Client: The target is a nucleotide excision repair endonuclease from Brevibacillus, possibly just one domain of it: MINITVPDYQEIIIYRDIKSLRVIPRHRGGIYALFDKHDQLLWGGKSGNLRRRVRSHTTGKNKDTMAWHKEVSQIQIIYVEDAVDRAIYEAYMIGRSNPRPRYNVDLNLE

The starting binder is a nanobody, numbered sequentially along its chain: QVQLVESGGGLVQVGGSLRLSCVVSGSTFNTSTIGWYRQAPGKRREMVADINSIGFTNYAGSVKGRFTISRDNAKKTSYLQMNNVKPEDTGVYYCRLKSYDVYWGQGTQVTVSS

In silico complex, binder last:
Amino acid sequence: MINITVPDYQEIIIYRDIKSLRVIPRHRGGIYALFDKHDQLLWGGKSGNLRRRVRSHTTGKNKDTMAWHKEVSQIQIIYVEDAVDRAIYEAYMIGRSNPRPRYNVDLNLE
Amino acid sequence: QVQLVESGGGLVQVGGSLRLSCVVSGSTFNTSTIGWYRQAPGKRREMVADINSIGFTNYAGSVKGRFTISRDNAKKTSYLQMNNVKPEDTGVYYCRLKSYDVYWGQGTQVTVSS
């Protein structure tokens, strides 16, 4: 039997103007969530480079989001420096969201 | 028009348990942080716990390990499970929803008796 506890977070950062993504520092890692204009969770993910990853989702350059990238209206981020912690936080976010992210129907899609 | 309705308050013995609920309507619940605050007579309202839109939590030090906040986005509901309650947990418990604006419920009384 495995018991997993998600650690307390320090800060969630919300970006409502996706044109200003340069405020995300280069080379910072963490988890992120993408929402549409109706506040529906579209996608949850992790990256060692959040700025690059989020930009790719919003510009149509990411194959996972190219069909729906224009639906993205709000981005929420938690910086998580440790790569193992990022994987734990991502799984928790995606698995515990209700409703689940619209486009991460199965975790195996990542 | 956003409404927050708390329930589950009442009298509980020291060391006992109580579960509070907050149902939210007319809101941006999914992208908001929802939390529980409390106010004892003659004291300022203080944060007890919150849970953000993606499920991560913060707790006041005085309740950490005893209280658990949760949310159900499909039901637009937050729960506060209060275990091992102490006399100092007595007060009015308010549900708070934070998006751009802040919304409060009307509160539910919790009284811890010995």

Consultant: All the structures and effects on binding discussed here are computed predictions, not measurements.

Client: What does S53N do in the binder's CDR2?

Consultant: It scores below the starting design. The serine hydrogen bonds to target Q76, on a strand, whereas the asparagine design has no reliable binding pose. The larger amide may fit poorly there, but there are no new contacts to confirm that.

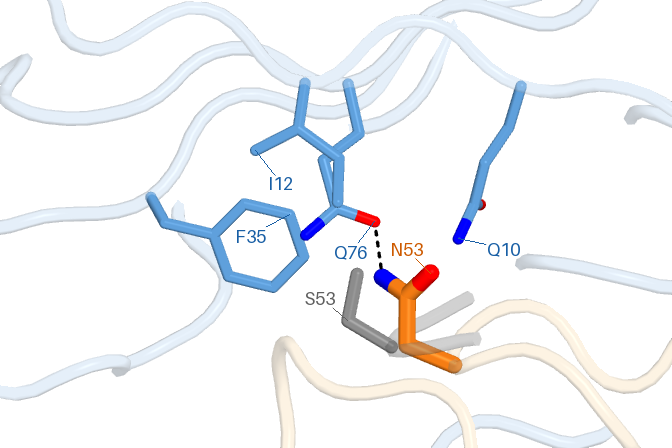
S53N near target Q10, I12, F35 and Q76, with the old side chain gray, the new one orange and target residues blue. Dashes in these pictures mark polar contacts in a single prediction; some don't hold up in repeat predictions, and the text doesn't count them.

Client: And N58L, also in CDR2?

Consultant: Predicted affinity falls. The asparagine rests against Y9 in a target loop, and with leucine the complex cannot be placed with confidence. Simply making this position hydrophobic seems insufficient.

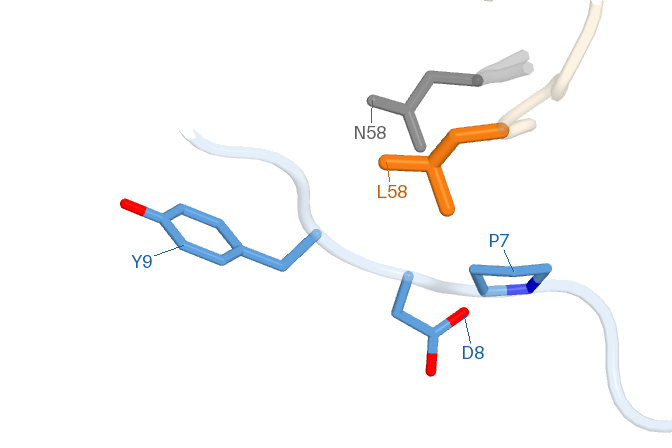
N58L beside target P7, D8 and Y9.

Client: What about I54F, in the same loop?

Consultant: It is expected to enhance affinity. The isoleucine contacts target I12, I78 and M93. Phenylalanine keeps I78 and M93 and reaches Q10, I31, Y32, A33, Q76 and I77, suggesting that the ring fills a largely hydrophobic pocket between strands and helix more completely. Elsewhere, binder T28 gains a backbone hydrogen bond to target D39, and binder Y100 leaves target R16. This design becomes the parent.

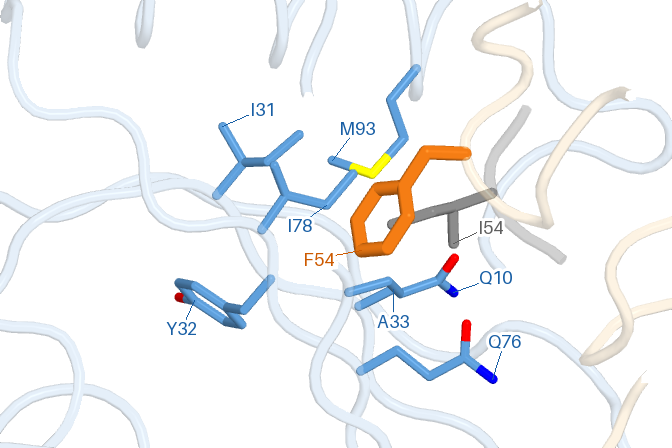
I54F among target I31, Y32, A33, Q76, I78 and M93.

Client: How does Y100F in CDR3 compare with that parent?

Consultant: It ranks about the same. Either ring lies against target I14, so the hydroxyl appears dispensable. Binder T28 loses its bond to target D39 without evident cost. The parent keeps Y100.

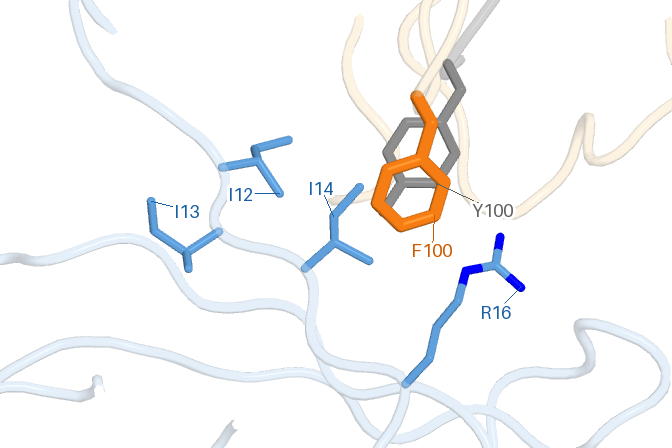
Y100F near target I12, I13, I14 and R16.

Client: What happens with S27H in CDR1?

Consultant: The design ranks worse. The serine only grazes target D39, and histidine finds no consistent partner. The neighboring T28 loses its bond to D39, but that also happens with Y100F, so the contacts leave the decline unexplained.

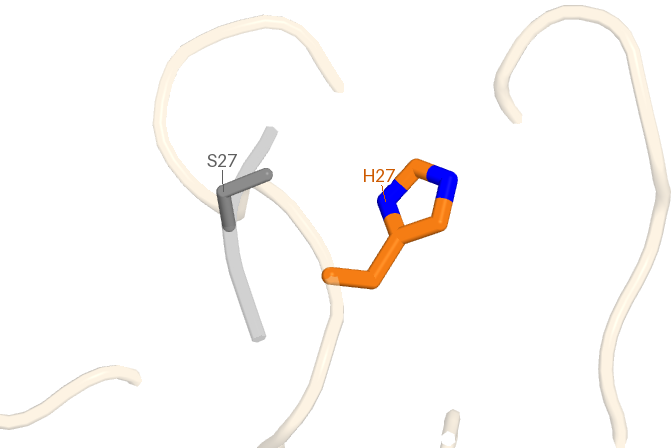
S27H, with no target residue close enough to be drawn.

Client: And F54Y, adding a hydroxyl to that CDR2 ring?

Consultant: Predicted affinity falls sharply. The phenylalanine is surrounded by target residues including I31, A33, I78 and M93, while tyrosine yields no dependable pose. The pocket probably lacks the room or the hydrogen bond partner that a buried hydroxyl needs.

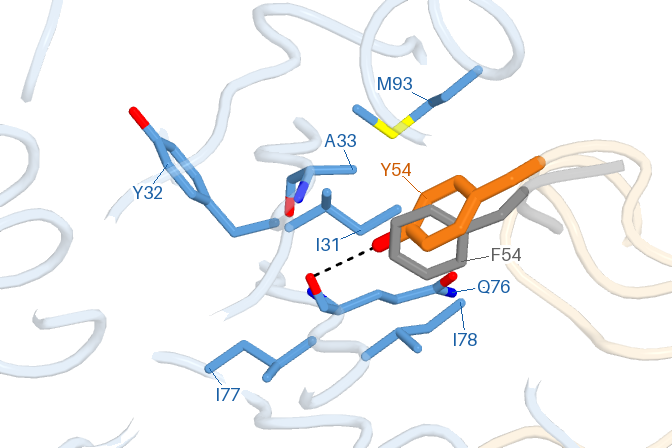
F54Y among target I31, Y32, A33, I78 and M93.

Client: What does T28S do in CDR1?

Consultant: It is predicted to be tolerated, with essentially no change. Both residues make a backbone hydrogen bond to target D39, which apparently does not need the threonine methyl group. The parent stays as it is.

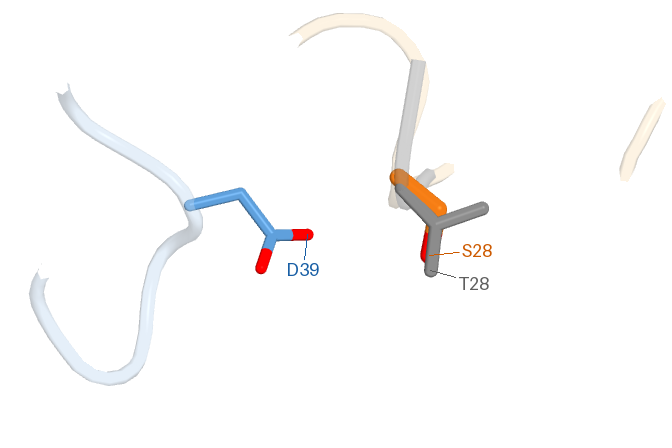
T28S next to target D39.

Client: Suppose F29S in CDR1 is combined with F54I and F56M in CDR2?

Consultant: That scores far below the parent. Binder F29 only brushes target D39, but F54 fills the pocket and F56 lies against target I31, I78, Y89 and Y92. Removing all three rings leaves no credible pose. Isoleucine at 54 is already known to rank below phenylalanine, though the other mutations' shares cannot be separated.

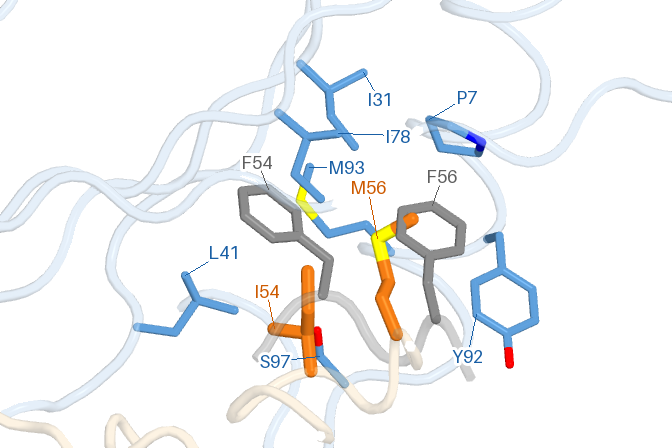
F54I and F56M near target I31, I78, Y92 and M93.

Client: What about G55F, between those CDR2 phenylalanines?

Consultant: Predicted affinity rises. Glycine hardly reaches target Y92, whereas phenylalanine packs against Y92, R96 and S97 at the end of the helix and makes a backbone hydrogen bond to Y92. The ring probably covers surface that glycine leaves bare. In CDR1, backbone bonds to target D39 form at F29 and N30 as the one at T28 goes, and framework A74 loses its bond to target N98. G55F joins I54F in the parent.

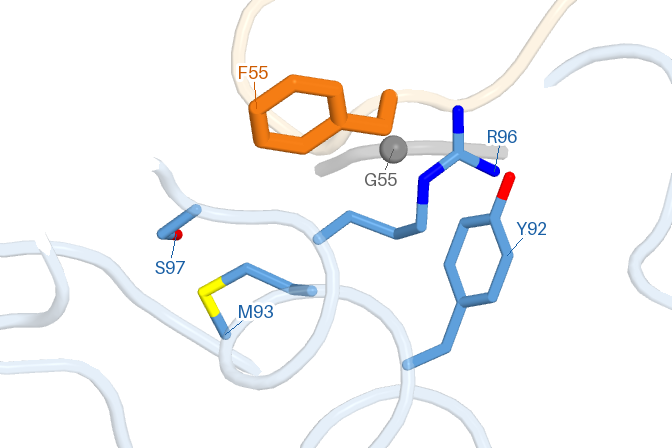
G55F beside target Y92, M93, R96 and S97.

Client: How do T31A in CDR1, F55S and F56W fare together?

Consultant: They are predicted to be very damaging. Alanine keeps the backbone bonds to target D39 and Q76, but loses threonine's side-chain bond to D39 and its packing on D39 and Q74. Serine hydrogen bonds to the backbone of target R96 but gives up Y92 and S97. Tryptophan touches the same residues as F56. Lost packing at binder positions 31 and 55 is a plausible cause, though no mutation is isolated.

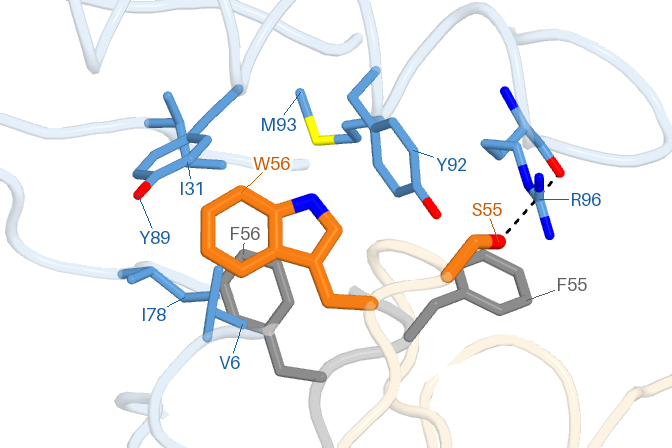
F56W and F55S near target V6, I78, Y89, Y92 and R96.

Client: And F54N alone?

Consultant: It ranks far worse. The ring's contacts with target I31, A33, I78 and M93 give way to an uncertain pose. A small polar amide presumably both underfills the pocket and is costly to bury.

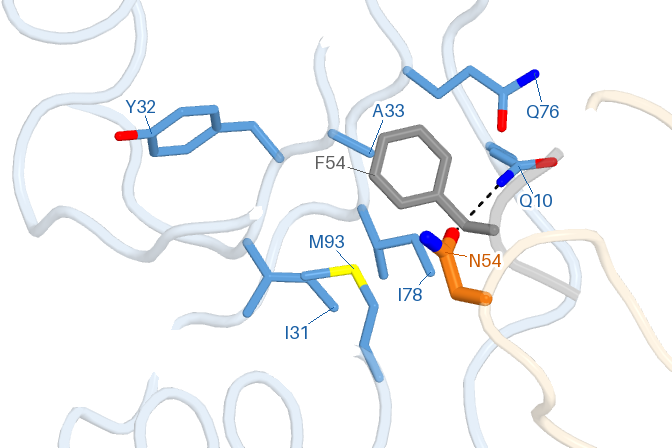
F54N among target I31, A33, Q76, I78 and M93.

Client: What does S53T change?

Consultant: Predicted affinity holds steady. Threonine preserves the hydroxyl and the hydrogen bond to target Q76, and adds packing against it. Binder F29, N30 and T31 lose their backbone bonds to target D39, so those may be dispensable or offset here. The parent retains serine.

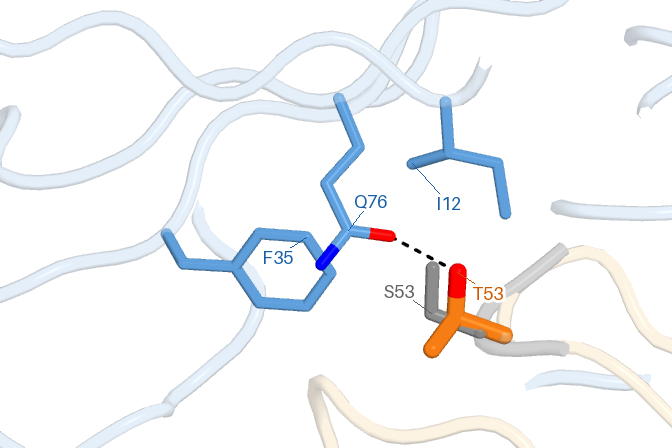
S53T near target I12, F35 and Q76.

Client: And S53Y at the same position?

Consultant: It is expected to reduce affinity greatly. Tyrosine still hydrogen bonds to target Q76 and packs against A33, F35 and Q76. Binder N52 and F56 gain contact with target Y9, and binder T33 bonds to target E11, while F29 and N30 lose bonds to target D39. The bulky ring may force the binder to shift, so added contacts need not mean a better fit.

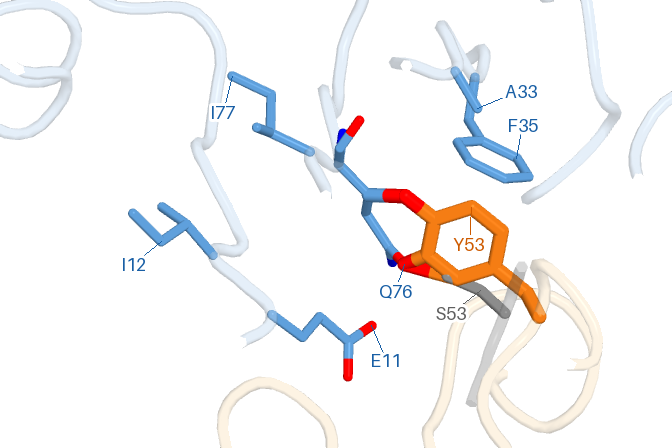
S53Y near target E11, A33, F35 and Q76.

Client: What about N30H in CDR1 with F54W and F56R?

Consultant: The design scores far below the parent and has no trustworthy pose. In the parent, N30 hydrogen bonds to target D39, and both phenylalanines occupy hydrophobic sites. Tryptophan may be too large for the pocket, and arginine brings a charge toward target V6, I31 and I78, but any of the mutations could be responsible.

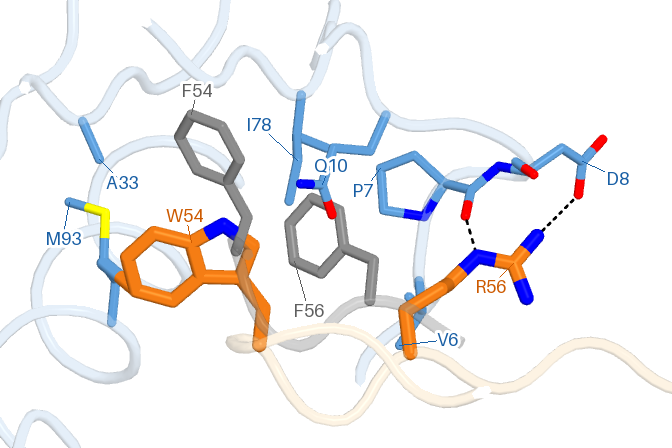
F54W and F56R near target V6, A33, I78 and M93.

Client: How does the combination of T28R, N52L in CDR2 and F56Y do?

Consultant: Predicted affinity falls steeply. Arginine turns threonine's packing on target D39 into a salt bridge. Leucine, like the asparagine before it, only skims the target. Tyrosine keeps the F56 contacts, adding target P7 and a hydrogen bond to the Y89 backbone. Binder residues 29 to 31 lose their backbone bonds to D39, but they do so with S53T too, so the contacts offer no clear explanation.

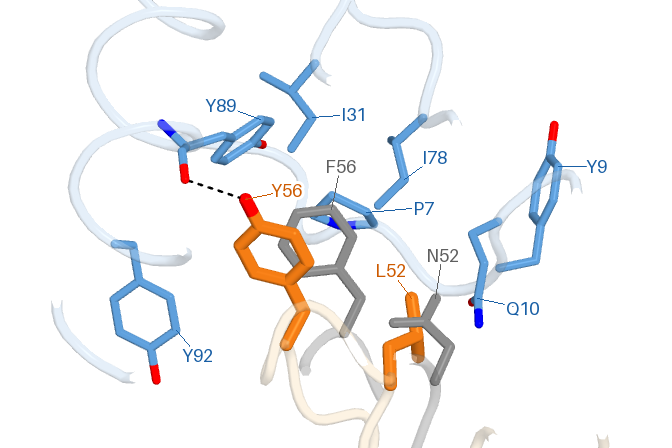
F56Y and N52L near target P7, Y9, Q10, I78, Y89 and Y92.

Client: And S53Q and F55L, with S99D in CDR3?

Consultant: That design ranks far worse. Glutamine keeps the hydrogen bond to target Q76, and neither residue at binder position 99 has a lasting contact. Leucine touches target Y92 and R96 but loses S97 and the backbone bond to Y92. Elsewhere, CDR1 loses backbone bonds to target D39 while new bonds form to target Y9 and N98. Crowding at 53 or the missing ring at 55 could each contribute.

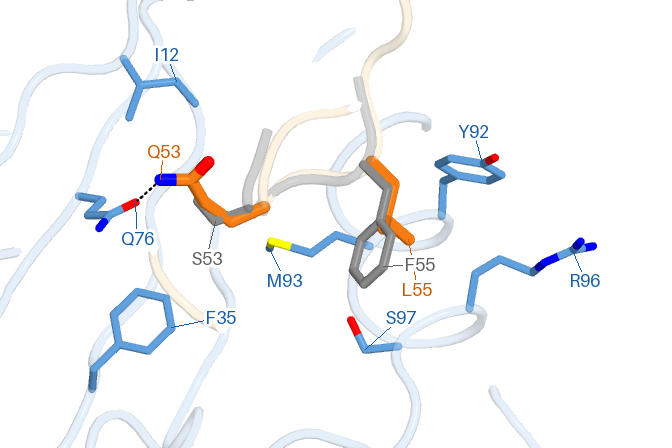
F55L and S53Q near target F35, Q76, Y92, R96 and S97.

Client: What happens with N30T, F54D and the CDR2 mutation T57D?

Consultant: The set is predicted to be severely damaging, and no convincing pose emerges. In the parent, N30 bonds to target D39, F54 fills the pocket and T57 has no regular partner. Burying a charge at 54 is the likeliest problem, given the F54N result, but this design cannot establish that.

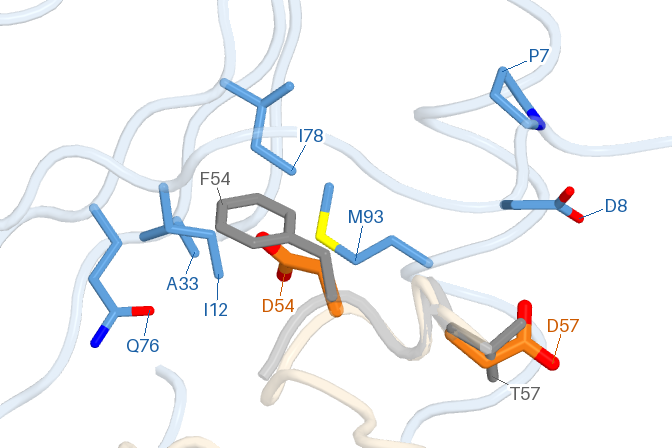
F54D and T57D laid onto the parent's pose, near target D8, A33, I78 and M93.

Client: What about T28M, N30G and N58Y together?

Consultant: They are expected to enhance affinity. N58 has no steady contact in the parent, whereas tyrosine packs against target D8 and Y9. Methionine trades threonine's packing on target D39 for a backbone bond, and glycine gives up asparagine's bonds to D39, as CDR1 loses others at F29 and T31. Meanwhile binder F55 reaches target N98, and framework R71 and N73 form backbone bonds to it. This design alone cannot apportion the gain, and all three mutations pass into the parent.

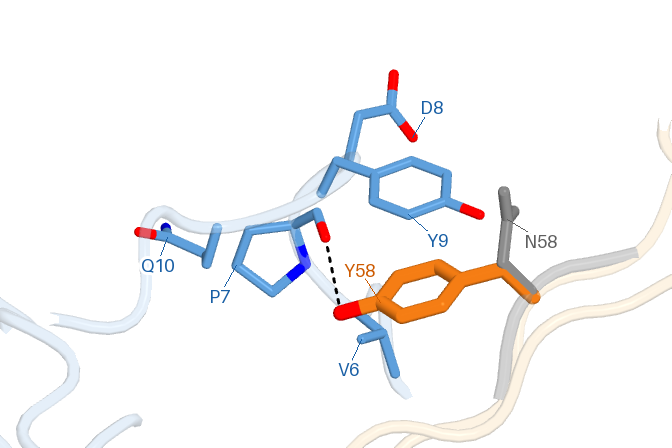
N58Y, with the old binder laid onto the new pose, beside target P7, D8 and Y9.

Client: And Y58N, restoring the asparagine?

Consultant: It scores below the parent. Tyrosine's packing on target D8 and Y9 dwindles to a glancing contact with Y9. Binder F55 and R71 lose their contacts with target N98, although F55 regains target Y92 and T31 bonds again to target D39. This isolates Y58 as a contributor, probably because its broad ring suits the loop better than asparagine or the leucine seen earlier. The parent keeps Y58.

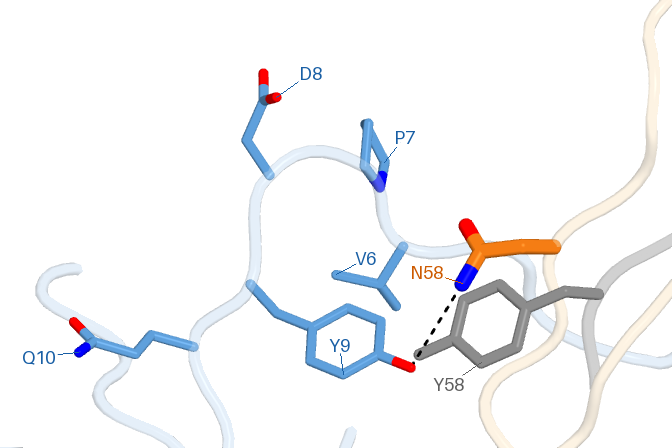
Y58N beside target P7, D8, Y9 and Q10.

Client: Which design is best overall?

Consultant: The one carrying T28M, N30G, I54F, G55F and N58Y. It ranks far better than the start, and its interface is predicted with confidence: QVQLVESGGGLVQVGGSLRLSCVVSGSMFGTSTIGWYRQAPGKRREMVADINSFFFTYYAGSVKGRFTISRDNAKKTSYLQMNNVKPEDTGVYYCRLKSYDVYWGQGTQVTVSS

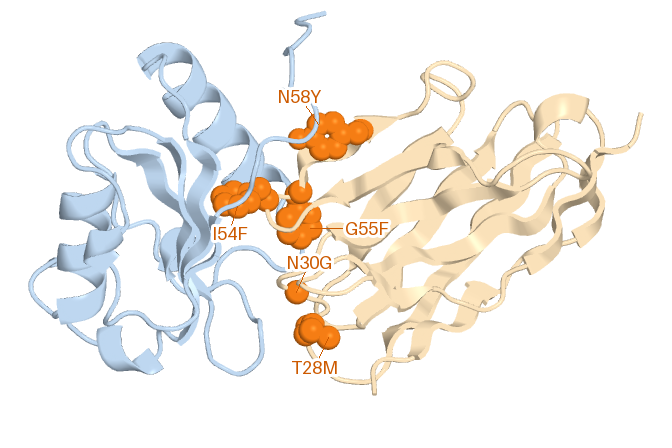
The whole final complex, with the target pale blue, the binder pale orange and side chains that differ from the start as orange spheres.

Client: So what does this target want from a binder?

Consultant: The predictions favor an aromatic CDR2. Binder position 54 wants phenylalanine in the pocket formed by target I31, Y32, A33, I78 and M93. Phenylalanine at 55 covers target R96, S97 and N98, and tyrosine at 58 covers D8 and Y9. F56 lies against target V6, I31, I78, Y89 and Y92 and seems worth keeping, although it is only ever changed alongside other residues. Position 53 favors a small hydroxyl, serine or threonine, for bonding to target Q76.

Around that core, binder T31 packs on target F35, D39 and Q74, and the framework meets target N98 and P99. Individual CDR1 bonds to D39 appear negotiable, as does the hydroxyl of binder Y100. The predictions argue against polar groups at 54, even a tyrosine hydroxyl, against asparagine or a bulky ring at 53, and against histidine at 27 or leucine at 58. They also give no reason to assume that an extra salt bridge or hydrogen bond will improve a design.